An aspartate flanked by two histidines, in a loop between helices, marked the site where an antibody Fv met its target, ferredoxin. Structure-based predictions, rather than experiments, supplied every pose and binding effect described here.

The target sequence was: MSHENYQSIIETLHECMSTCNHCYDACLKEDNVKMMAQCIRLDRECADICAYLEQALGRGTPFVPELAQVCADICEACGTECKKHDHDHCQKCAEVCFKCAEECKKLAS

The starting Fv was: VH: QVQLVQSGAEVVKPGASVKVSCKASGYTSTSDMFHWVRQAPGQGLEWIGSIGQELGIPNYAQKFQGRATLTVDTSISTAYMELSRLRSDDTAVYYCTRLYITKEVLKLVWGKGTTVTVSS VL: DIVMTQTPLSLSVTPGQPASISCKSSQSLEDSNGDSFLSWYLQKPGQSPQSLIYKVSNRVSGVPDRFSGSGSGTDFTLKISRVEAEDVGVYYCGQILVVQRTFGSGTKVEIK

Computed backbone of the complex, before any changes:
């Protein structure tokens, strides 16, 4: 029932989680890991909230607006940080995070 | 020994396009991006844009959005910058640069530049 | 974009005398670890720019110790303790904190 309205956002959340986890791992492999520290931290936060929200939507959570707003805020912070960095994996992560944030904002309203 | 080797000088007419290449050698990583910077005669350094090597995601300075096209061929470690609808004020030396990062060193490596002259 | 303001635009220096170049950024160049990503470049006549100093004060290998950098946040200085003939050229500051590279307008150093 309500699960059908979430198919598009669930696909976006899954892509965002996967992209942030890849960016997390790629940042840890950079020669200067210290430069990537904030990106790494936010990648972890973003991947975790996207995974949780996807699962919560599948279970029919009564907390959609609250969870979606938190997810949007974290995705926007992650995208903003990753966009600064001189690496393909960061630029891709930023793109996906901003898309996800926009979709989560719609869900929260 | 890391270096960036650029294509040779170009003379082109107004309204045409030019494509400049930049080949990287000596790098052990492709995680950093190619950057393009130009310098008009007697002027300073102007960033044009950058492109990632694996996914090919470009970034452009607002001034060049819609006129510049950045591409990369990772199989030959070569980046390309194409500038369309050329005007006389596009006459400049076009440099490619890449960030060289180690645990102890962080610097830009510059190509020798490609002179592009826009002349009728 | 991070605007870089460089002064002076030119210096005419007696050989052996010091020179000082100022660079100011429109926003902090510090990352989350407290490192400032301000670099200095020299473009000798007829050449491409070359890196002199990275992260404010670190000399690139082969750069003479008469070159020194200082500053933090938004306010940075390059000093040449004793200018030599080989130091002639245009000096630029630039930031690499973010992928959108920006540079100061340059300071032409010449021998009088």

Numbering runs sequentially along each chain. Antibody residues are labelled heavy or light, and unlabelled residues belong to the target. At the outset, that aspartate, D86, met heavy M33, heavy H35 and light R101. CDR-H2 lay against D88, Q91 and K92, while the light chain reached K34, M35, Q38 and K84. Each variant was built on and compared with the best design so far, the template.

## Variant 1: light 31

Binding after light D31L was predicted to be weaker. The CDR-L1 aspartate had only grazed M35, and leucine packed against it. However, light N33 lost its hydrogen bond to the K34 backbone, and the heavy M33 backbone lost its bond to D86. Those losses probably outweighed both the new packing and the easing of a repulsion between heavy D32 and D86.

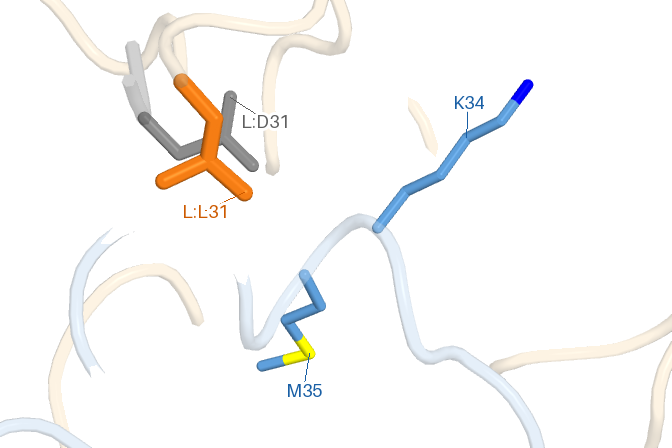
Light D31L is shown near K34 and M35, with the old side chain gray, the new one orange and target residues blue. In every panel, a dashed line is a polar contact in that particular model; the text counts only contacts that most of the models share.

## Variant 2: heavy 55

Compared with the template, the Fv carrying heavy L55F showed a predicted gain in affinity. This CDR-H2 leucine had packed on D88 and K92. Phenylalanine kept those contacts and the backbone hydrogen bond to D88 while also reaching H22 and H89, and heavy M33 now touched H87. The broad ring seemed to cover this histidine-bearing surface more fully. This variant became the template.

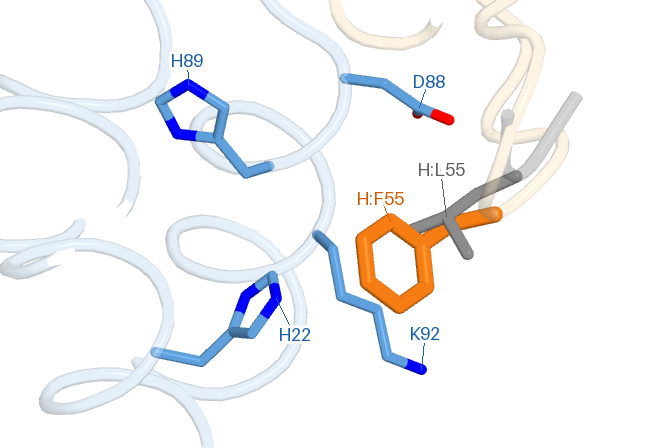
Heavy L55F is shown with H22, D88, H89 and K92.

## Variant 3: heavy 32, 55 and 100, light 100

With heavy D32N + F55Y + Y100R and light Q100L in place, the variant was predicted to outperform the template. Heavy D32 had barely reached D86 and H87, whereas asparagine hydrogen-bonded to both the side chain and backbone of D86. Tyrosine retained the contacts with D88 and K92 but not H22 and H89, and neither new residue at position 100 engaged the target steadily. Heavy M33 and heavy H35 lost packing on H87 and D86, respectively.

A neutral donor replacing an acid beside D86 was a plausible source of the gain, although no substitution was tested alone. All four were carried forward.

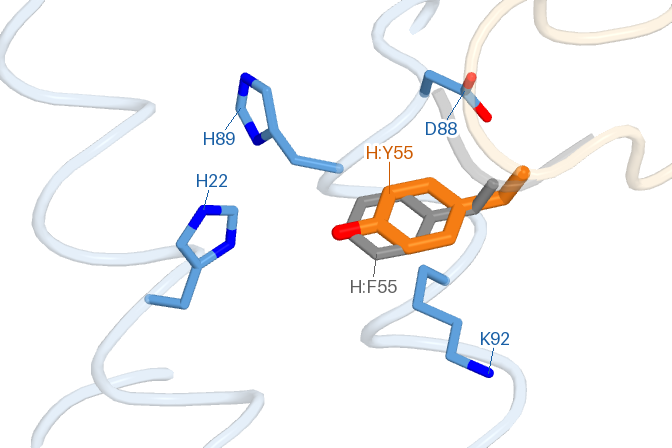
Heavy F55Y is shown with H22, D88, H89 and K92.

## Variant 4: heavy 53

Modelled binding after heavy Q53L was about the same. Both residues hydrogen-bonded to D88 through the backbone, which probably explained why the side chain mattered little. The template kept glutamine.

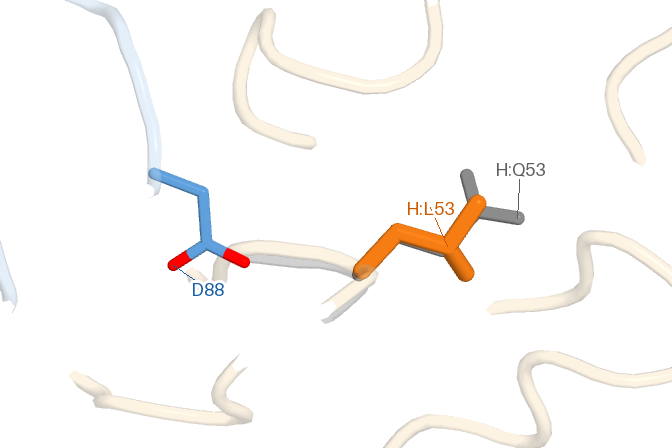
Heavy Q53L is shown with D88.

## Variant 5: heavy 101

Relative to the template, heavy I101M brought essentially no change in predicted affinity. Methionine packed on M35 as the CDR-H3 isoleucine had, one hydrophobic group standing in for another. A new contact between heavy K103 and the target's D31 brought no evident benefit, and isoleucine stayed.

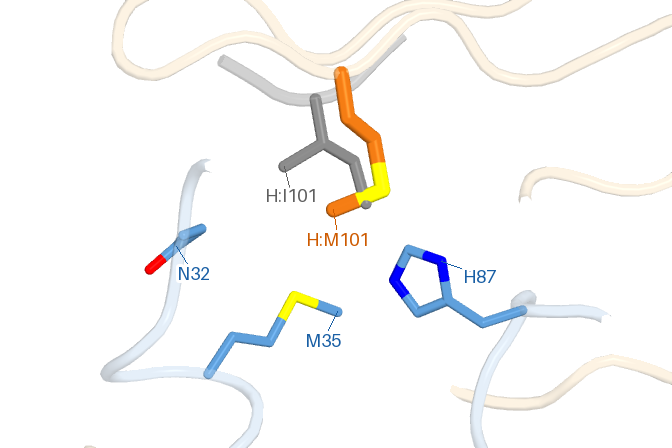
Heavy I101M is shown with the target's N32, M35 and H87.

## Variant 6: heavy 32, 54, 55 and 102

Once heavy N32P + E54F + Y55R + T102W went in, the template was predicted to be by far the better binder. The variant could not be placed reliably on the target, so any explanation rested on the old contacts. Proline could not donate the hydrogen bonds heavy N32 had made to D86, and arginine would have brought positive charge near K92. Bulky rings at heavy 54 and 102 might also have interfered.

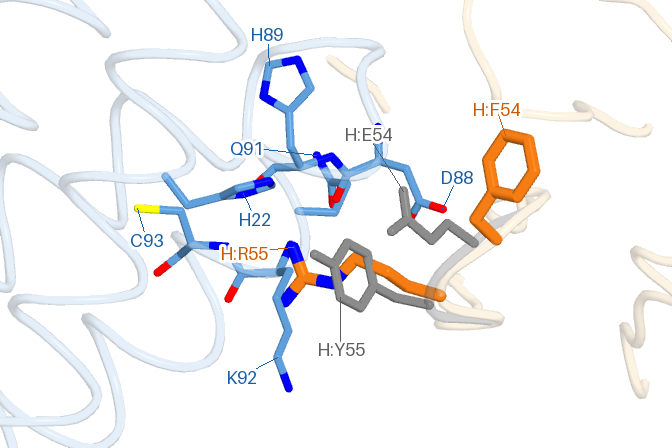
Heavy Y55R + E54F, laid onto the template's pose, are shown with H22, D88, H89, Q91 and K92.

## Variant 7: light 97

Binding after light L97I was computed to be about the same. Either isomer merely brushed K84, so moving the branch point in this CDR-L3 side chain apparently had little to affect. Leucine was retained.

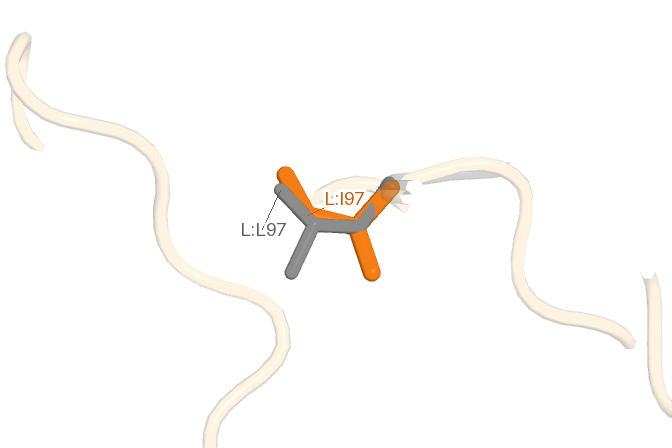
Light L97I is shown, with no target residue close enough to be drawn.

## Variant 8: heavy 33

Against the template, the Fv carrying heavy M33K showed a large predicted loss of affinity. Lysine kept methionine's packing on D86 and Q91 and added a backbone-to-backbone bond with D86, but formed no salt bridge. Heavy N59 lost its hydrogen bonds to K83 and Q91, and light V98 left K84, although light V99 gained packing on Q91. An uncompensated charge in this part of CDR-H1 may have unsettled its neighbours.

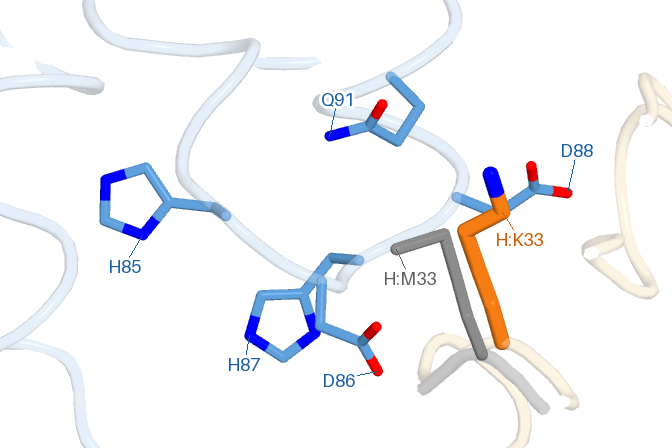
Heavy M33K is shown with H85, D86, H87, D88 and Q91.

## Variant 9: heavy 29, 55 and 59, light 35

With heavy S29R + Y55D + N59L and light D35H, the variant was predicted to fall far behind the template. No trustworthy pose emerged. Aspartate would have put an acid where tyrosine packed on D88, and leucine could not replace the hydrogen bonds from heavy N59 to K83 and Q91. The other two positions had made little or no contact, but could not be cleared of blame.

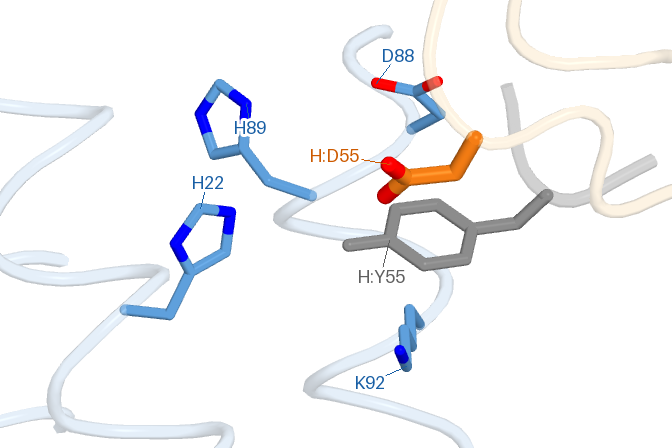
Heavy Y55D is shown with H22, D88, H89 and K92.

## Variant 10: heavy 33

Binding after heavy M33L was predicted to be stronger. Leucine preserved the backbone hydrogen bond to D86 and the packing on D86 and Q91, and added packing on D88. A branched, nonpolar side chain appeared to fit snugly against these residues, polar though they were. Heavy L33 joined the template.

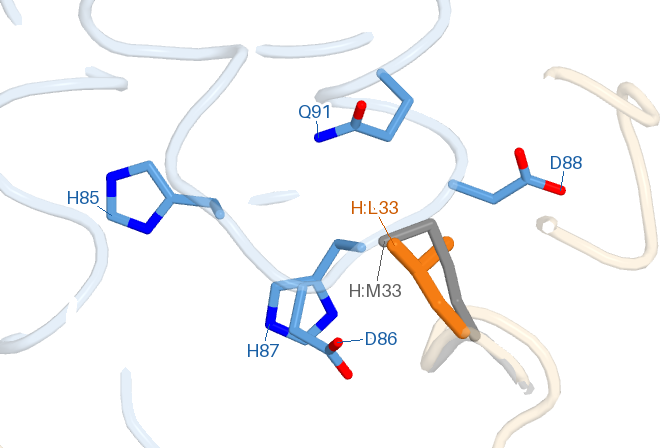
Heavy M33L is shown with H85, D86, H87, D88 and Q91.

## Variant 11: heavy 33

Compared with the new template, heavy L33N caused a large drop in predicted affinity. Asparagine hydrogen-bonded to D86 through its side chain, but gave up the backbone bond and the packing on D88 and Q91. Heavy L99 also lost contact with D86, while heavy H35 regained packing there. Since asparagine roughly resembles leucine in shape, the result suggested that nonpolar character mattered.

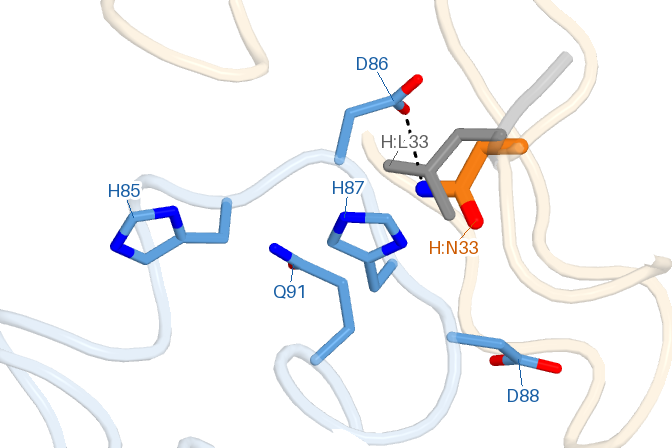
Heavy L33N is shown with H85, D86, H87, D88 and Q91.

## Variant 12: heavy 32, 33, 55 and 99

When heavy N32T + L33Y + Y55H + L99N were introduced, the template remained far ahead in predicted binding. The model gave no dependable arrangement of the complex. Heavy 32, 33 and 99 had all contacted D86, so changing them together may have dismantled its surroundings, though the individual effects could not be separated.

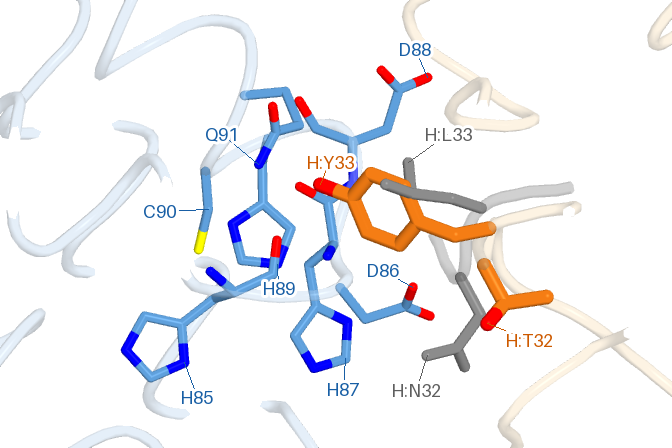
Heavy L33Y + N32T, laid onto the template's pose, are shown with H85, D86, H87, D88 and Q91.

## Variant 13: heavy 32 and 35, light 32 and 97

Binding after heavy N32Y + H35Y and light S32T + L97Q was predicted to be much weaker. Heavy Y32 packed on H87 instead of hydrogen-bonding to D86, while heavy Y35 still bonded to D86 and now packed on it. The light substitutions preserved their contacts with Q38 and K84. Backbone bonds from heavy L33 to D86 and light V99 to K84 disappeared, suggesting that the larger rings crowded the target loop.

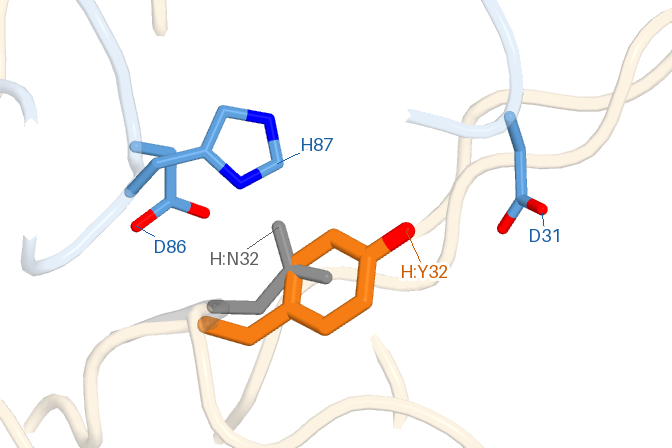
Heavy N32Y is shown with the target's D31, D86 and H87.

## Variant 14: heavy 29, 55 and 57, light 99

Relative to the template, the Fv carrying heavy S29G + Y55E + I57F and light V99P showed a loss of computed affinity. Heavy 55 and 57 both lost their packing on K92, and glutamate sat against the like-charged D88. Proline, lacking an amide hydrogen, packed on K84 without valine's backbone bond. Glycine dropped a marginal contact with E30, and light S32 left Q38. These changes together probably outweighed relief of a repulsion between heavy E54 and D88.

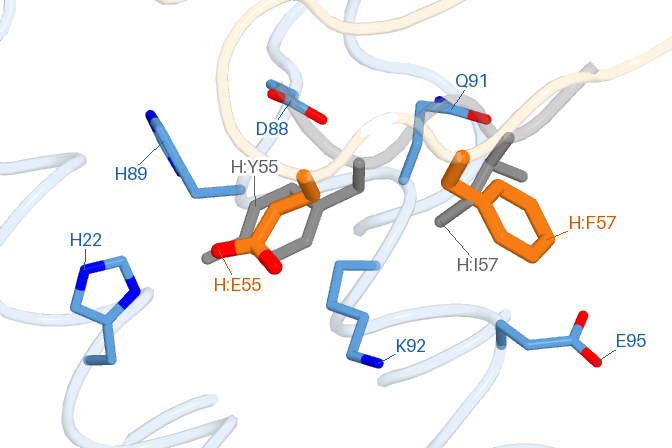
Heavy Y55E + I57F are shown with H22, D88, H89, Q91, K92 and E95.

## Variant 15: heavy 101

With heavy I101T, the variant was predicted to roughly match the template. Threonine lost the packing on M35 and only skimmed the target's D31 and N32. Together with the methionine result, this implied that the position contributed little. Isoleucine again stayed.

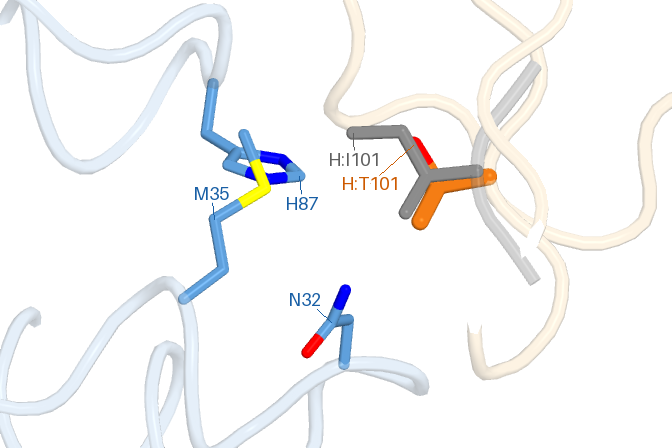
Heavy I101T is shown with the target's N32, M35 and H87.

## Variant 16: heavy 33

Binding after heavy L33R was modelled as weaker. Arginine kept leucine's contacts with D86 and Q91 and formed a salt bridge with D88, while heavy Y55 reached H22 and H89. Yet heavy N32 lost its bond to the D86 backbone, and the heavy Q53 backbone lost its bond to D88. The salt bridge apparently did not repay the cost of accommodating a long, charged side chain.

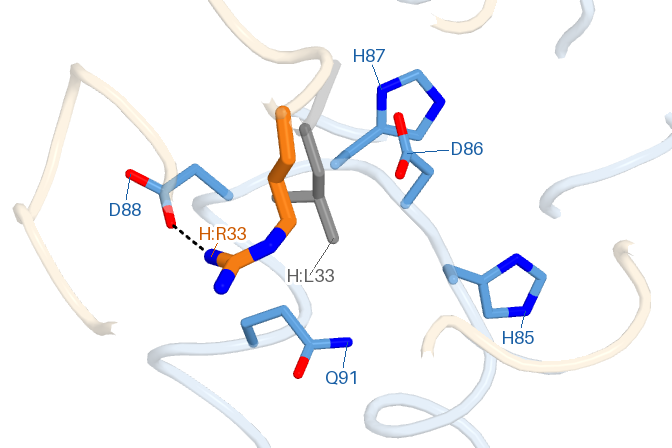
Heavy L33R is shown with H85, D86, H87, D88 and Q91.

## The final design and its interface

The best design was variant 10, carrying heavy D32N + M33L + L55Y + Y100R and light Q100L. It had a confidently modelled interface and was predicted to bind far better than the starting Fv.

Its sequence was: VH: QVQLVQSGAEVVKPGASVKVSCKASGYTSTSNLFHWVRQAPGQGLEWIGSIGQEYGIPNYAQKFQGRATLTVDTSISTAYMELSRLRSDDTAVYYCTRLRITKEVLKLVWGKGTTVTVSS VL: DIVMTQTPLSLSVTPGQPASISCKSSQSLEDSNGDSFLSWYLQKPGQSPQSLIYKVSNRVSGVPDRFSGSGSGTDFTLKISRVEAEDVGVYYCGQILVVLRTFGSGTKVEIK

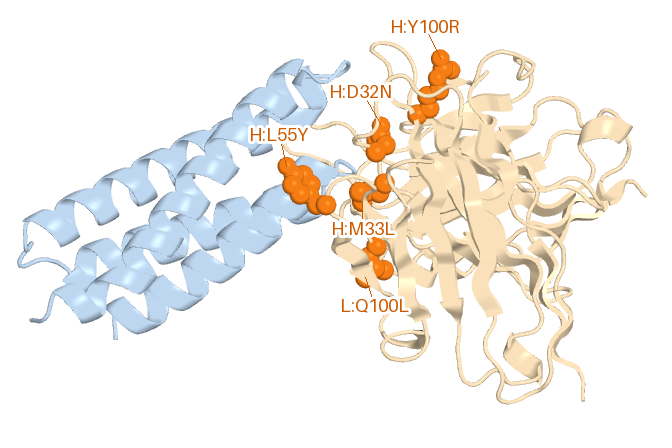
The final complex is shown with the target pale blue, the binder pale orange and side chains that differ from the start as orange spheres.

The predictions favored an interface centred on D86, with hydrogen bonds from heavy N32, heavy H35 and the heavy 33 backbone, a salt bridge from light R101, and packing from heavy L99. Heavy 33 gave the clearest lesson: leucine surpassed methionine, while lysine, arginine and asparagine all fell short despite the nearby acids.

D88 was held by the backbone of heavy 53 to 55. An aromatic ring was favored at heavy 55, with phenylalanine's benefit shown alone and tyrosine retained only within a combination. Heavy I57 packed on Q91, K92 and E95, heavy N59 bonded to K83 and Q91, and the light V99 backbone held K84. Heavy 53, heavy 101 and light 97 tolerated the substitutions tried.

The predictions argued against charged or polar side chains at heavy 33 and, less certainly, against charge at heavy 55 or replacing heavy N32. They also disfavored gaining a local contact at the expense of existing backbone hydrogen bonds.